# Substitutions in a nanobody against a flagellar FlbD family protein

The target was a flagellar FlbD family protein from Actinomycetota, and the sequence used may represent only one domain of it.

Target sequence: MITVTRRNGTTFALNPDLIERVEATPDTVVTLVSGTKYVVAESVDDIVAKVCHFRAAVLTASTSPHAAPAPPVRLHSISTTTER

The binder was a nanobody (VHH) of 118 residues. Both chains are numbered sequentially, without an antibody numbering scheme.

Starting design: QVQLVESGGGLVQAGGSLRLSCAASRSDIRIFLMGWYRQAPGKQRELVADIYEGGETDYADSVKGRFTIARDNAKNTAYLQMNSLKPEDTAVYYCNAYLDEYPTEALWGQGTQVTVSS

The predicted pose of the binder on its target:
Amino acid sequence: MITVTRRNGTTFALNPDLIERVEATPDTVVTLVSGTKYVVAESVDDIVAKVCHFRAAVLTASTSPHAAPAPPVRLHSISTTTER
Amino acid sequence: QVQLVESGGGLVQAGGSLRLSCAASRSDIRIFLMGWYRQAPGKQRELVADIYEGGETDYADSVKGRFTIARDNAKNTAYLQMNSLKPEDTAVYYCNAYLDEYPTEALWGQGTQVTVSS
Repeated sequence: MITVTRRNGTTFALNPDLIERVEATPDTVVTLVSGTKYVVAESVDDIVAKVCHFRAAVLTASTSPHAAPAPPVRLHSISTTTER
Repeated sequence: QVQLVESGGGLVQAGGSLRLSCAASRSDIRIFLMGWYRQAPGKQRELVADIYEGGETDYADSVKGRFTIARDNAKNTAYLQMNSLKPEDTAVYYCNAYLDEYPTEALWGQGTQVTVSS
């Protein structure tokens, strides 16, 4: 989820996977794949940065040391040349 | 070629009520967002209220509980009911609308004066 800001200054969480496009000239309009539209206070660049930061945060959490201990890793080499 | 026609402004005593109307000149278009901004002399234009086609509403904190926005989608018309008016509500009120087909090109009305006397 990313946080976006309504024109009155209040916020809501938006699922970035539902975003079809973001446009600004001059107001920023977020169009969802459903056709629903929102006018938001963030710039296009701000929305792009928020989606990028969300994706990076997901990746960081997937490598967190608090994850349940994995079995000892036995990867001496990864040879997947036969997948083809 | 879509115009917004505002009506309902005027002079009112503090504690009084006014109802603003904003009608699009065409009803065969889809407007996903309608709302009002206001601008008092020497101040920046500020959002008052807006309403999405689906009925979701947003209000500025300064008017919450006193103003109510509504819309008639069949007429492409928005209404702002302003109750418990205060002298600080004195401003030019501007209707705006966002067309679904051209969502980044907001339309603006000419503005209507609201004056609240103490």

The site on the target comprised strand residues R6, R21, E23, V29, K37, Y38 and V39, together with loop residues R7, N8, T25, P26 and D27. All structures and outcomes here were computed, and none was confirmed by experiment. Each mutant was built on the working design, the best up to that point, and compared with it.

## Y98R and P103Y

The mutant carrying Y98R and P103Y in CDR3 was inferior by the score. Binder Y98 had hydrogen-bonded to target R7 and D27 and lain against D27 and V39, while binder P103 had touched target V29 and K37. The mutant could not be placed reliably. An arginine near R7 or a bulky ring in place of proline may have been unwelcome, but the two effects were not separated.

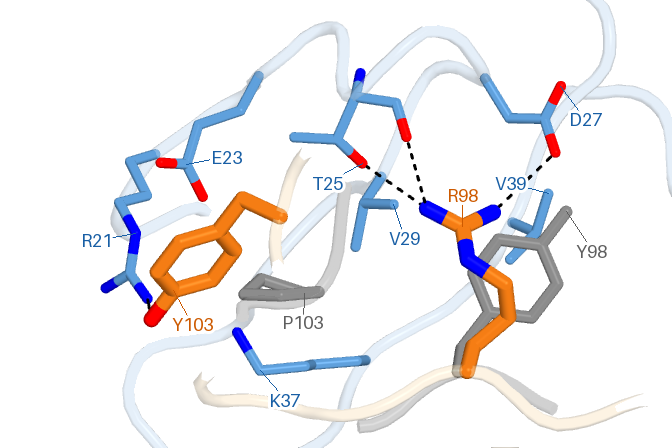
Y98R and P103Y near target D27, V29, K37 and V39, with old side chains gray, new ones orange and target residues blue. Only one of the repeated predictions is pictured each time, with dashes for its possible hydrogen bonds; the description keeps to bonds found in a majority of the models.

## Y59H and N96Q

Y59H in CDR2 with N96Q in CDR3 was predicted to be tolerated, with little change, and the working design was retained. Binder position 59 kept its hydrogen bond to target N8, which came from the backbone and so did not require tyrosine. The longer Q96 formed a hydrogen bond to target R7, which N96 had only grazed, but binder D50 lost its packing on that arginine.

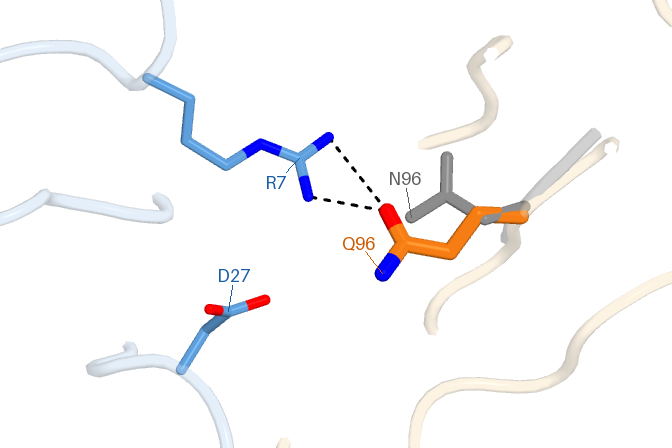
N96Q with target R7 and D27.

## Y52M and T104N

The calculation disfavored Y52M in CDR2 combined with T104N in CDR3. Binder Y52 had rested on target Y38 and hydrogen-bonded to the backbone of V39, and binder T104 had lain along target E23, A24 and T25. No dependable pose emerged. Methionine lacks both ring and hydroxyl, a plausible cost, although N104 may also have contributed.

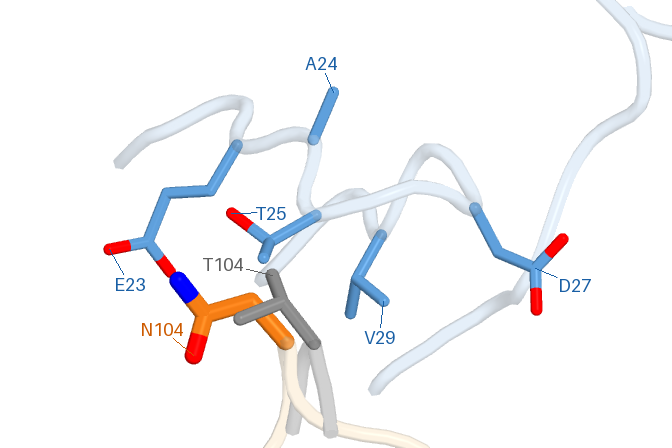
T104N beside target E23, A24 and T25.

## F32Q

With F32Q in CDR1, the nanobody was less likely to bind, by the model. Binder F32 had covered target V29, K37 and V39, where two valines and the lysine's carbon chain offer a nonpolar surface. The mutant's placement was uncertain, but a polar amide probably suited this patch less well than a phenyl ring.

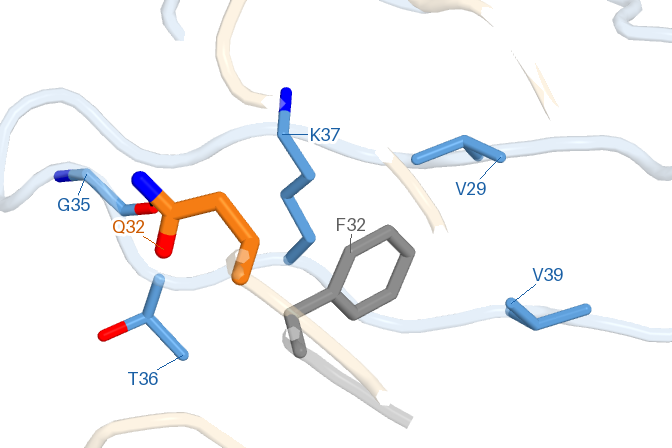
F32Q with target V29, K37 and V39.

## F32Y and L33F

Predicted affinity decreased sharply when F32Y and L33F were made together in CDR1. Binder F32 and L33 had both touched target V39, with F32 also reaching V29 and K37. The model found no convincing arrangement for the mutant. An added hydroxyl and a larger neighbor might have crowded the patch, though neither could be blamed individually.

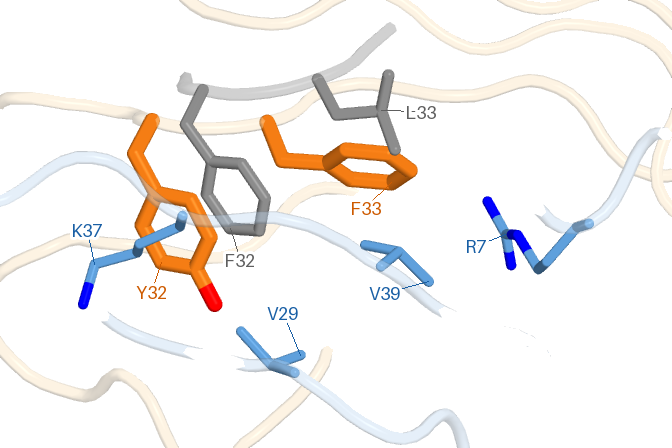
F32Y and L33F near target V29, K37 and V39.

## D50S and N96S

D50S in CDR2 with N96S in CDR3 was predicted to be damaging. Binder D50 had packed against target R7 and formed a salt bridge with it, whereas N96 had made only glancing contact. The new pose was unreliable. Since serine is short and uncharged, losing the salt bridge seemed the likelier cause.

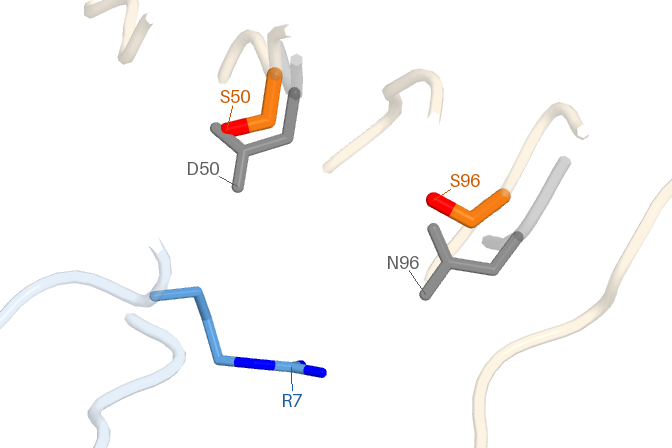
D50S and N96S with target R7.

## N96E and A106E

The CDR3 pair N96E and A106E was superior by the score and became the working design. Binder E96 formed a salt bridge with target R7, and binder E106 settled against target P26, where the old alanine had only brushed D27. Both glutamates lay near the like-charged D27, and binder D50 lost its packing on R7 while keeping its salt bridge. The new contacts apparently outweighed these costs, though neither substitution was tested alone.

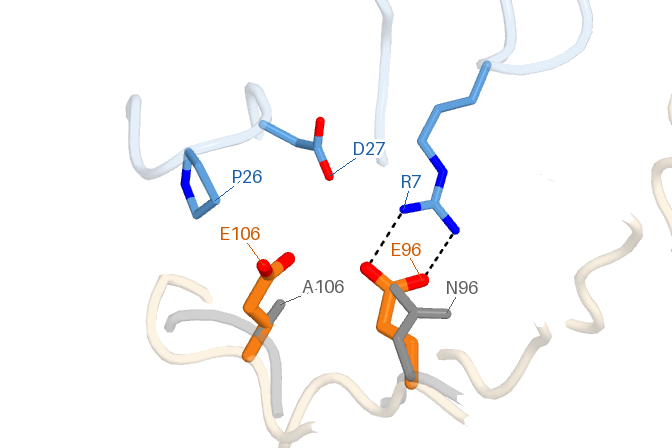
N96E and A106E among target R7, P26 and D27.

## G54D and Y98F

G54D in CDR2 with Y98F in CDR3 increased predicted affinity, and both were carried forward. Binder position 54 had no consistent target contact before or after. In the working design, Y98 had hydrogen-bonded to target D27 and touched V29 and V39. F98 gave up that bond but packed against all three, and binder P103 gained contact with V29. A wholly nonpolar ring may have fitted better beside the valines, although an indirect effect of D54 could not be excluded.

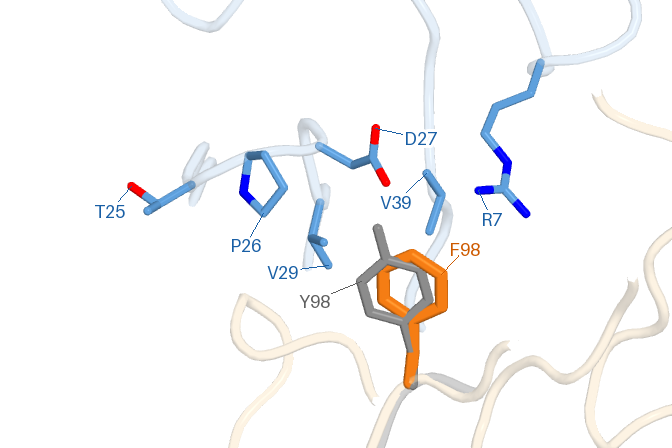
Y98F with target D27, V29 and V39.

## Y52I

Y52I in CDR2 was strongly disfavored by the calculation. Isoleucine still touched target Y38, but the hydrogen bond to the V39 backbone disappeared. Elsewhere, binder Y37 lost its packing on target R7, binder Y59 its backbone bond to N8, and binder P103 its contact with V29. These scattered losses suggested that the tyrosine helped seat the whole nanobody.

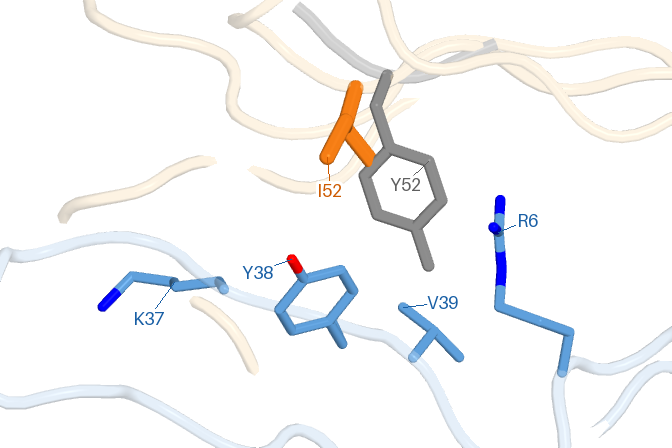
Y52I beside target Y38 and V39.

## D50T and F98W

The mutant with D50T in CDR2 and F98W in CDR3 was far less likely to bind, by the model. Binder D50 had paired with target R7, and F98 had fitted against target D27, V29 and V39. No trustworthy pose was obtained. Threonine cannot supply the negative charge, and tryptophan may have been too large, so either could have been responsible.

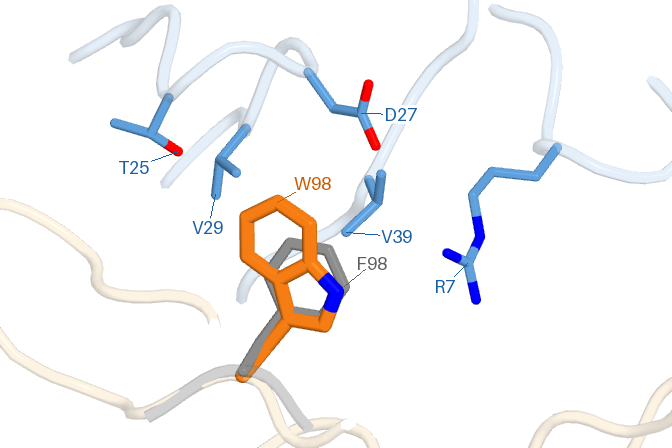
F98W near target D27, V29 and V39.

## D58I

D58I in CDR2 left predicted affinity essentially unchanged and was not adopted. Isoleucine preserved the aspartate's packing on target R6 and N8 but could not form its salt bridge with R6. That charge pair appeared dispensable, perhaps because binder E56 also paired with R6.

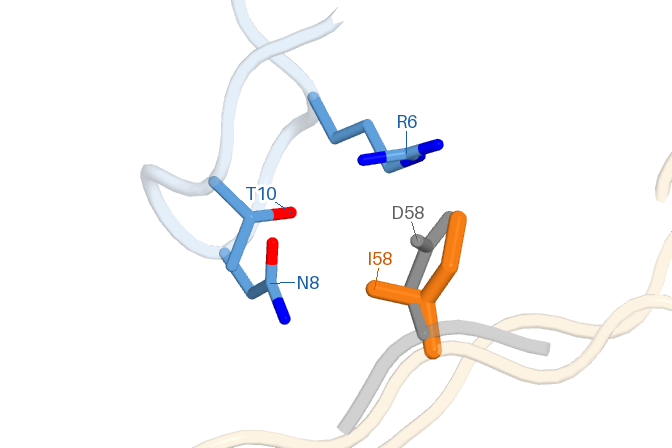
D58I with target R6 and N8.

## T104E

The CDR3 mutant T104E was inferior by the score. Binder T104 had touched target E23 and T25. Glutamate kept the T25 contact but brought its negative charge close to E23 and no longer packed there, so repulsion was a reasonable explanation.

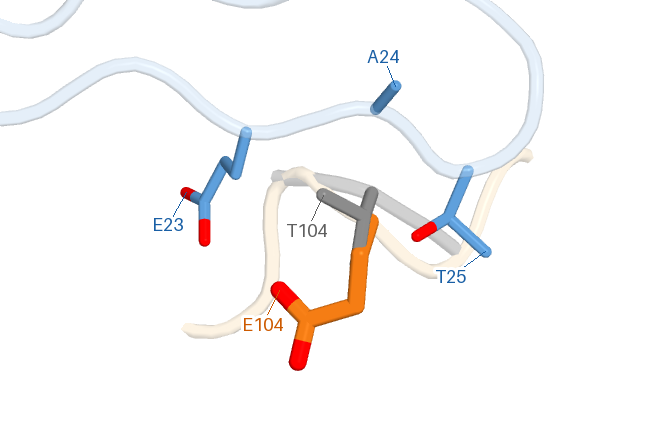
T104E beside target E23, A24 and T25.

## D50S and T104N

Combining D50S in CDR2 with T104N in CDR3 was predicted to be very damaging. Binder S50 scarcely reached target R7, and the salt bridge was gone. N104 stayed on target T25 but lost the threonine's contact with E23. Two separate parts of the interface had thinned, and their shares of the decline were unknown.

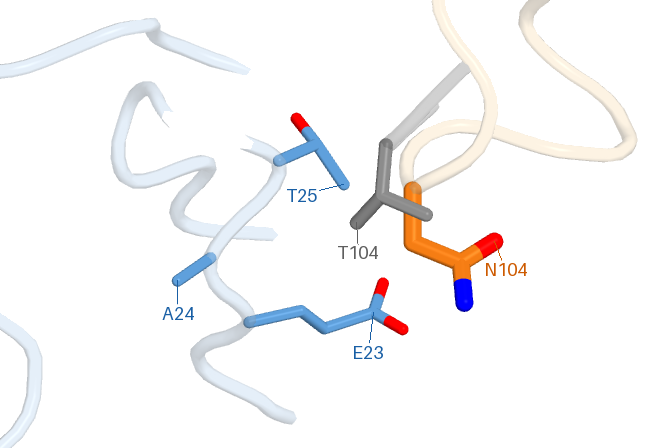
T104N with target E23, A24 and T25.

## Y52F and F98Y

Predicted affinity fell steeply with Y52F in CDR2 and F98Y in CDR3, which removed one hydroxyl and restored another. Binder Y52 had packed on target Y38 and bonded to the V39 backbone, while F98 had covered D27, V29 and V39. The mutant's pose was too uncertain to interpret. Phenylalanine at 52 has no side-chain hydrogen-bond donor, which may have mattered, but the reversion at 98 could also have contributed.

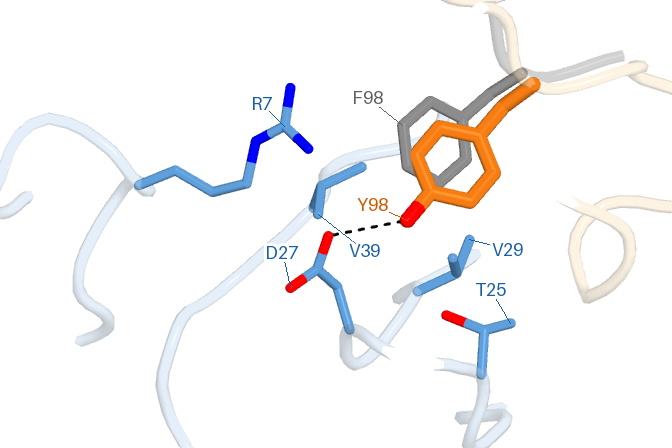
F98Y near target D27, V29 and V39.

## E105R

The calculation favored E105R in CDR3, and this mutant became the working design. Binder E105 had only skimmed target T25, and R105 made no persistent contact, so direct interactions did not explain the result. Its neighbors changed instead. Binder D100 gained packing on target K37, Y102 reached R21, and T104 exchanged packing on E23 for a backbone hydrogen bond to it, while P103 left V29 and K37. Reversing the charge may have resettled the loop or eased repulsion from the target's acidic residues.

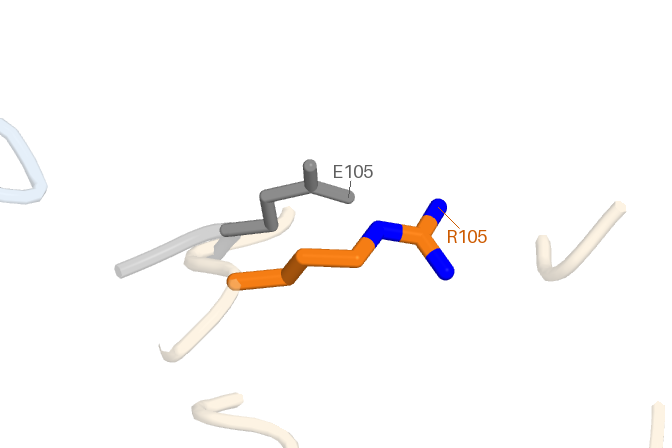
E105R, with no target residue near enough to be drawn.

## F32Y and Y102I

F32Y in CDR1 with Y102I in CDR3 was markedly inferior by the score. Binder Y32 kept contact with target K37 but lost V29 and V39, consistent with a hydroxyl fitting poorly by the valines. Binder Y102 had lain against target R21 and E23, whereas the shorter isoleucine hardly reached R21. Binder D100 also lost its packing on K37. Either substitution could have driven the decline.

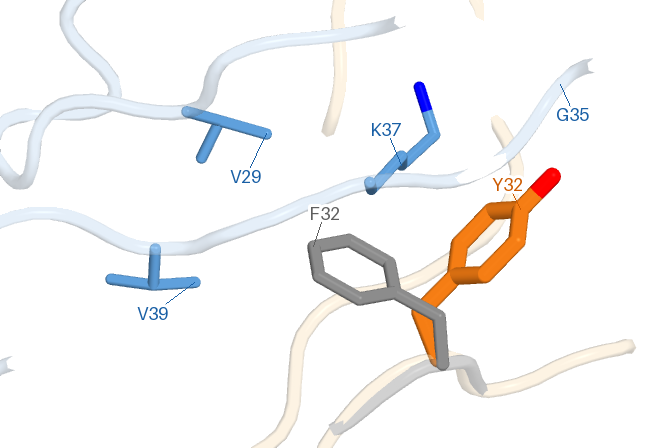
F32Y with target V29, K37 and V39.

## Y52G

Y52G in CDR2 lowered predicted affinity. With no side chain, position 52 lost both the packing on target Y38 and the bond to the V39 backbone. Binder E56 lost its packing and salt bridge with target R6, and D58 its packing there, while F98 gained contact with R7. This again suggested that Y52 steadied its surroundings, although the contacts did not show why glycine cost less than isoleucine had.

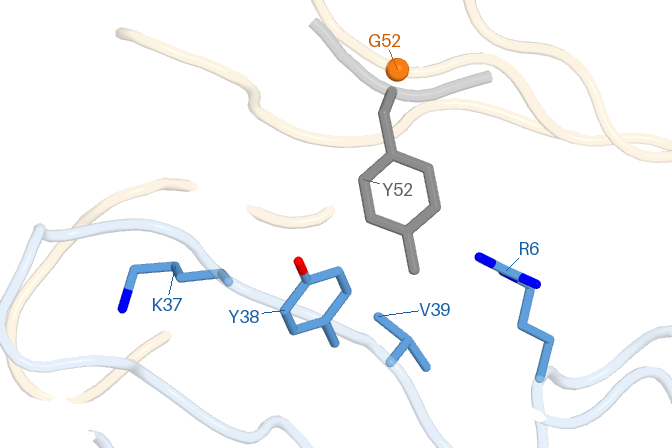
Y52G near target R6, Y38 and V39.

## The final design

The best design overall carried G54D, N96E, Y98F, E105R and A106E. It was far superior to the starting design by the score, and its predicted interface was moderately confident.

Final design: QVQLVESGGGLVQAGGSLRLSCAASRSDIRIFLMGWYRQAPGKQRELVADIYEDGETDYADSVKGRFTIARDNAKNTAYLQMNSLKPEDTAVYYCEAFLDEYPTRELWGQGTQVTVSS

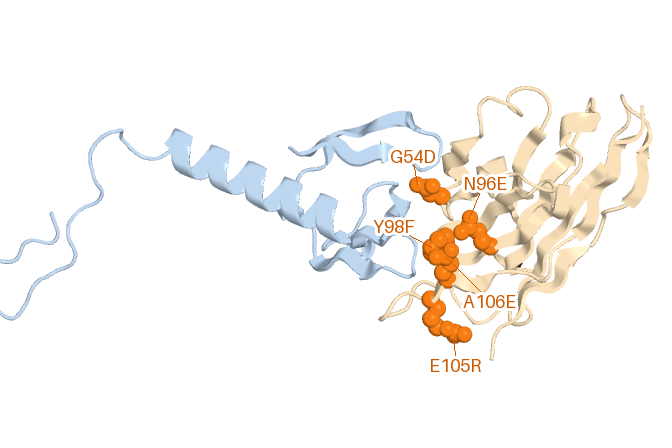
The final complex, with the target pale blue, the binder pale orange and side chains that differ from the start shown as orange spheres.

## What the target wants from a binder

The predictions favored acidic partners for target R7, supplied by binder D50 and E96, with framework Y37 and L47 packed against the arginine. Every mutant that removed the charge at 50 was disfavored, although each carried a second substitution. Binder E56 and D58 paired with target R6, where the charge at 58 appeared optional, and D100 paired with K37.

Over target V29 and V39, the model preferred nonpolar side chains, with phenylalanine at binder positions 32 and 98 and leucine at 33. Glutamine at 32 was disfavored alone, as were paired substitutions that put tyrosine at 32, phenylalanine at 33, or arginine, tryptophan or tyrosine at 98. Position 52 was best served by tyrosine, which both packed on target Y38 and bonded to the V39 backbone. No replacement tried there matched it.

Along the rest of CDR3, the favored design placed Y102 against target R21 and E23, and the small, neutral T104 in hydrogen bonds with E23 and K37. Binder E106 bonded to target T25 and the D27 backbone despite the nearby like charge. The predictions argued against glutamate at 104, beside target E23, and preferred arginine to glutamate at 105, even without a steady contact of its own.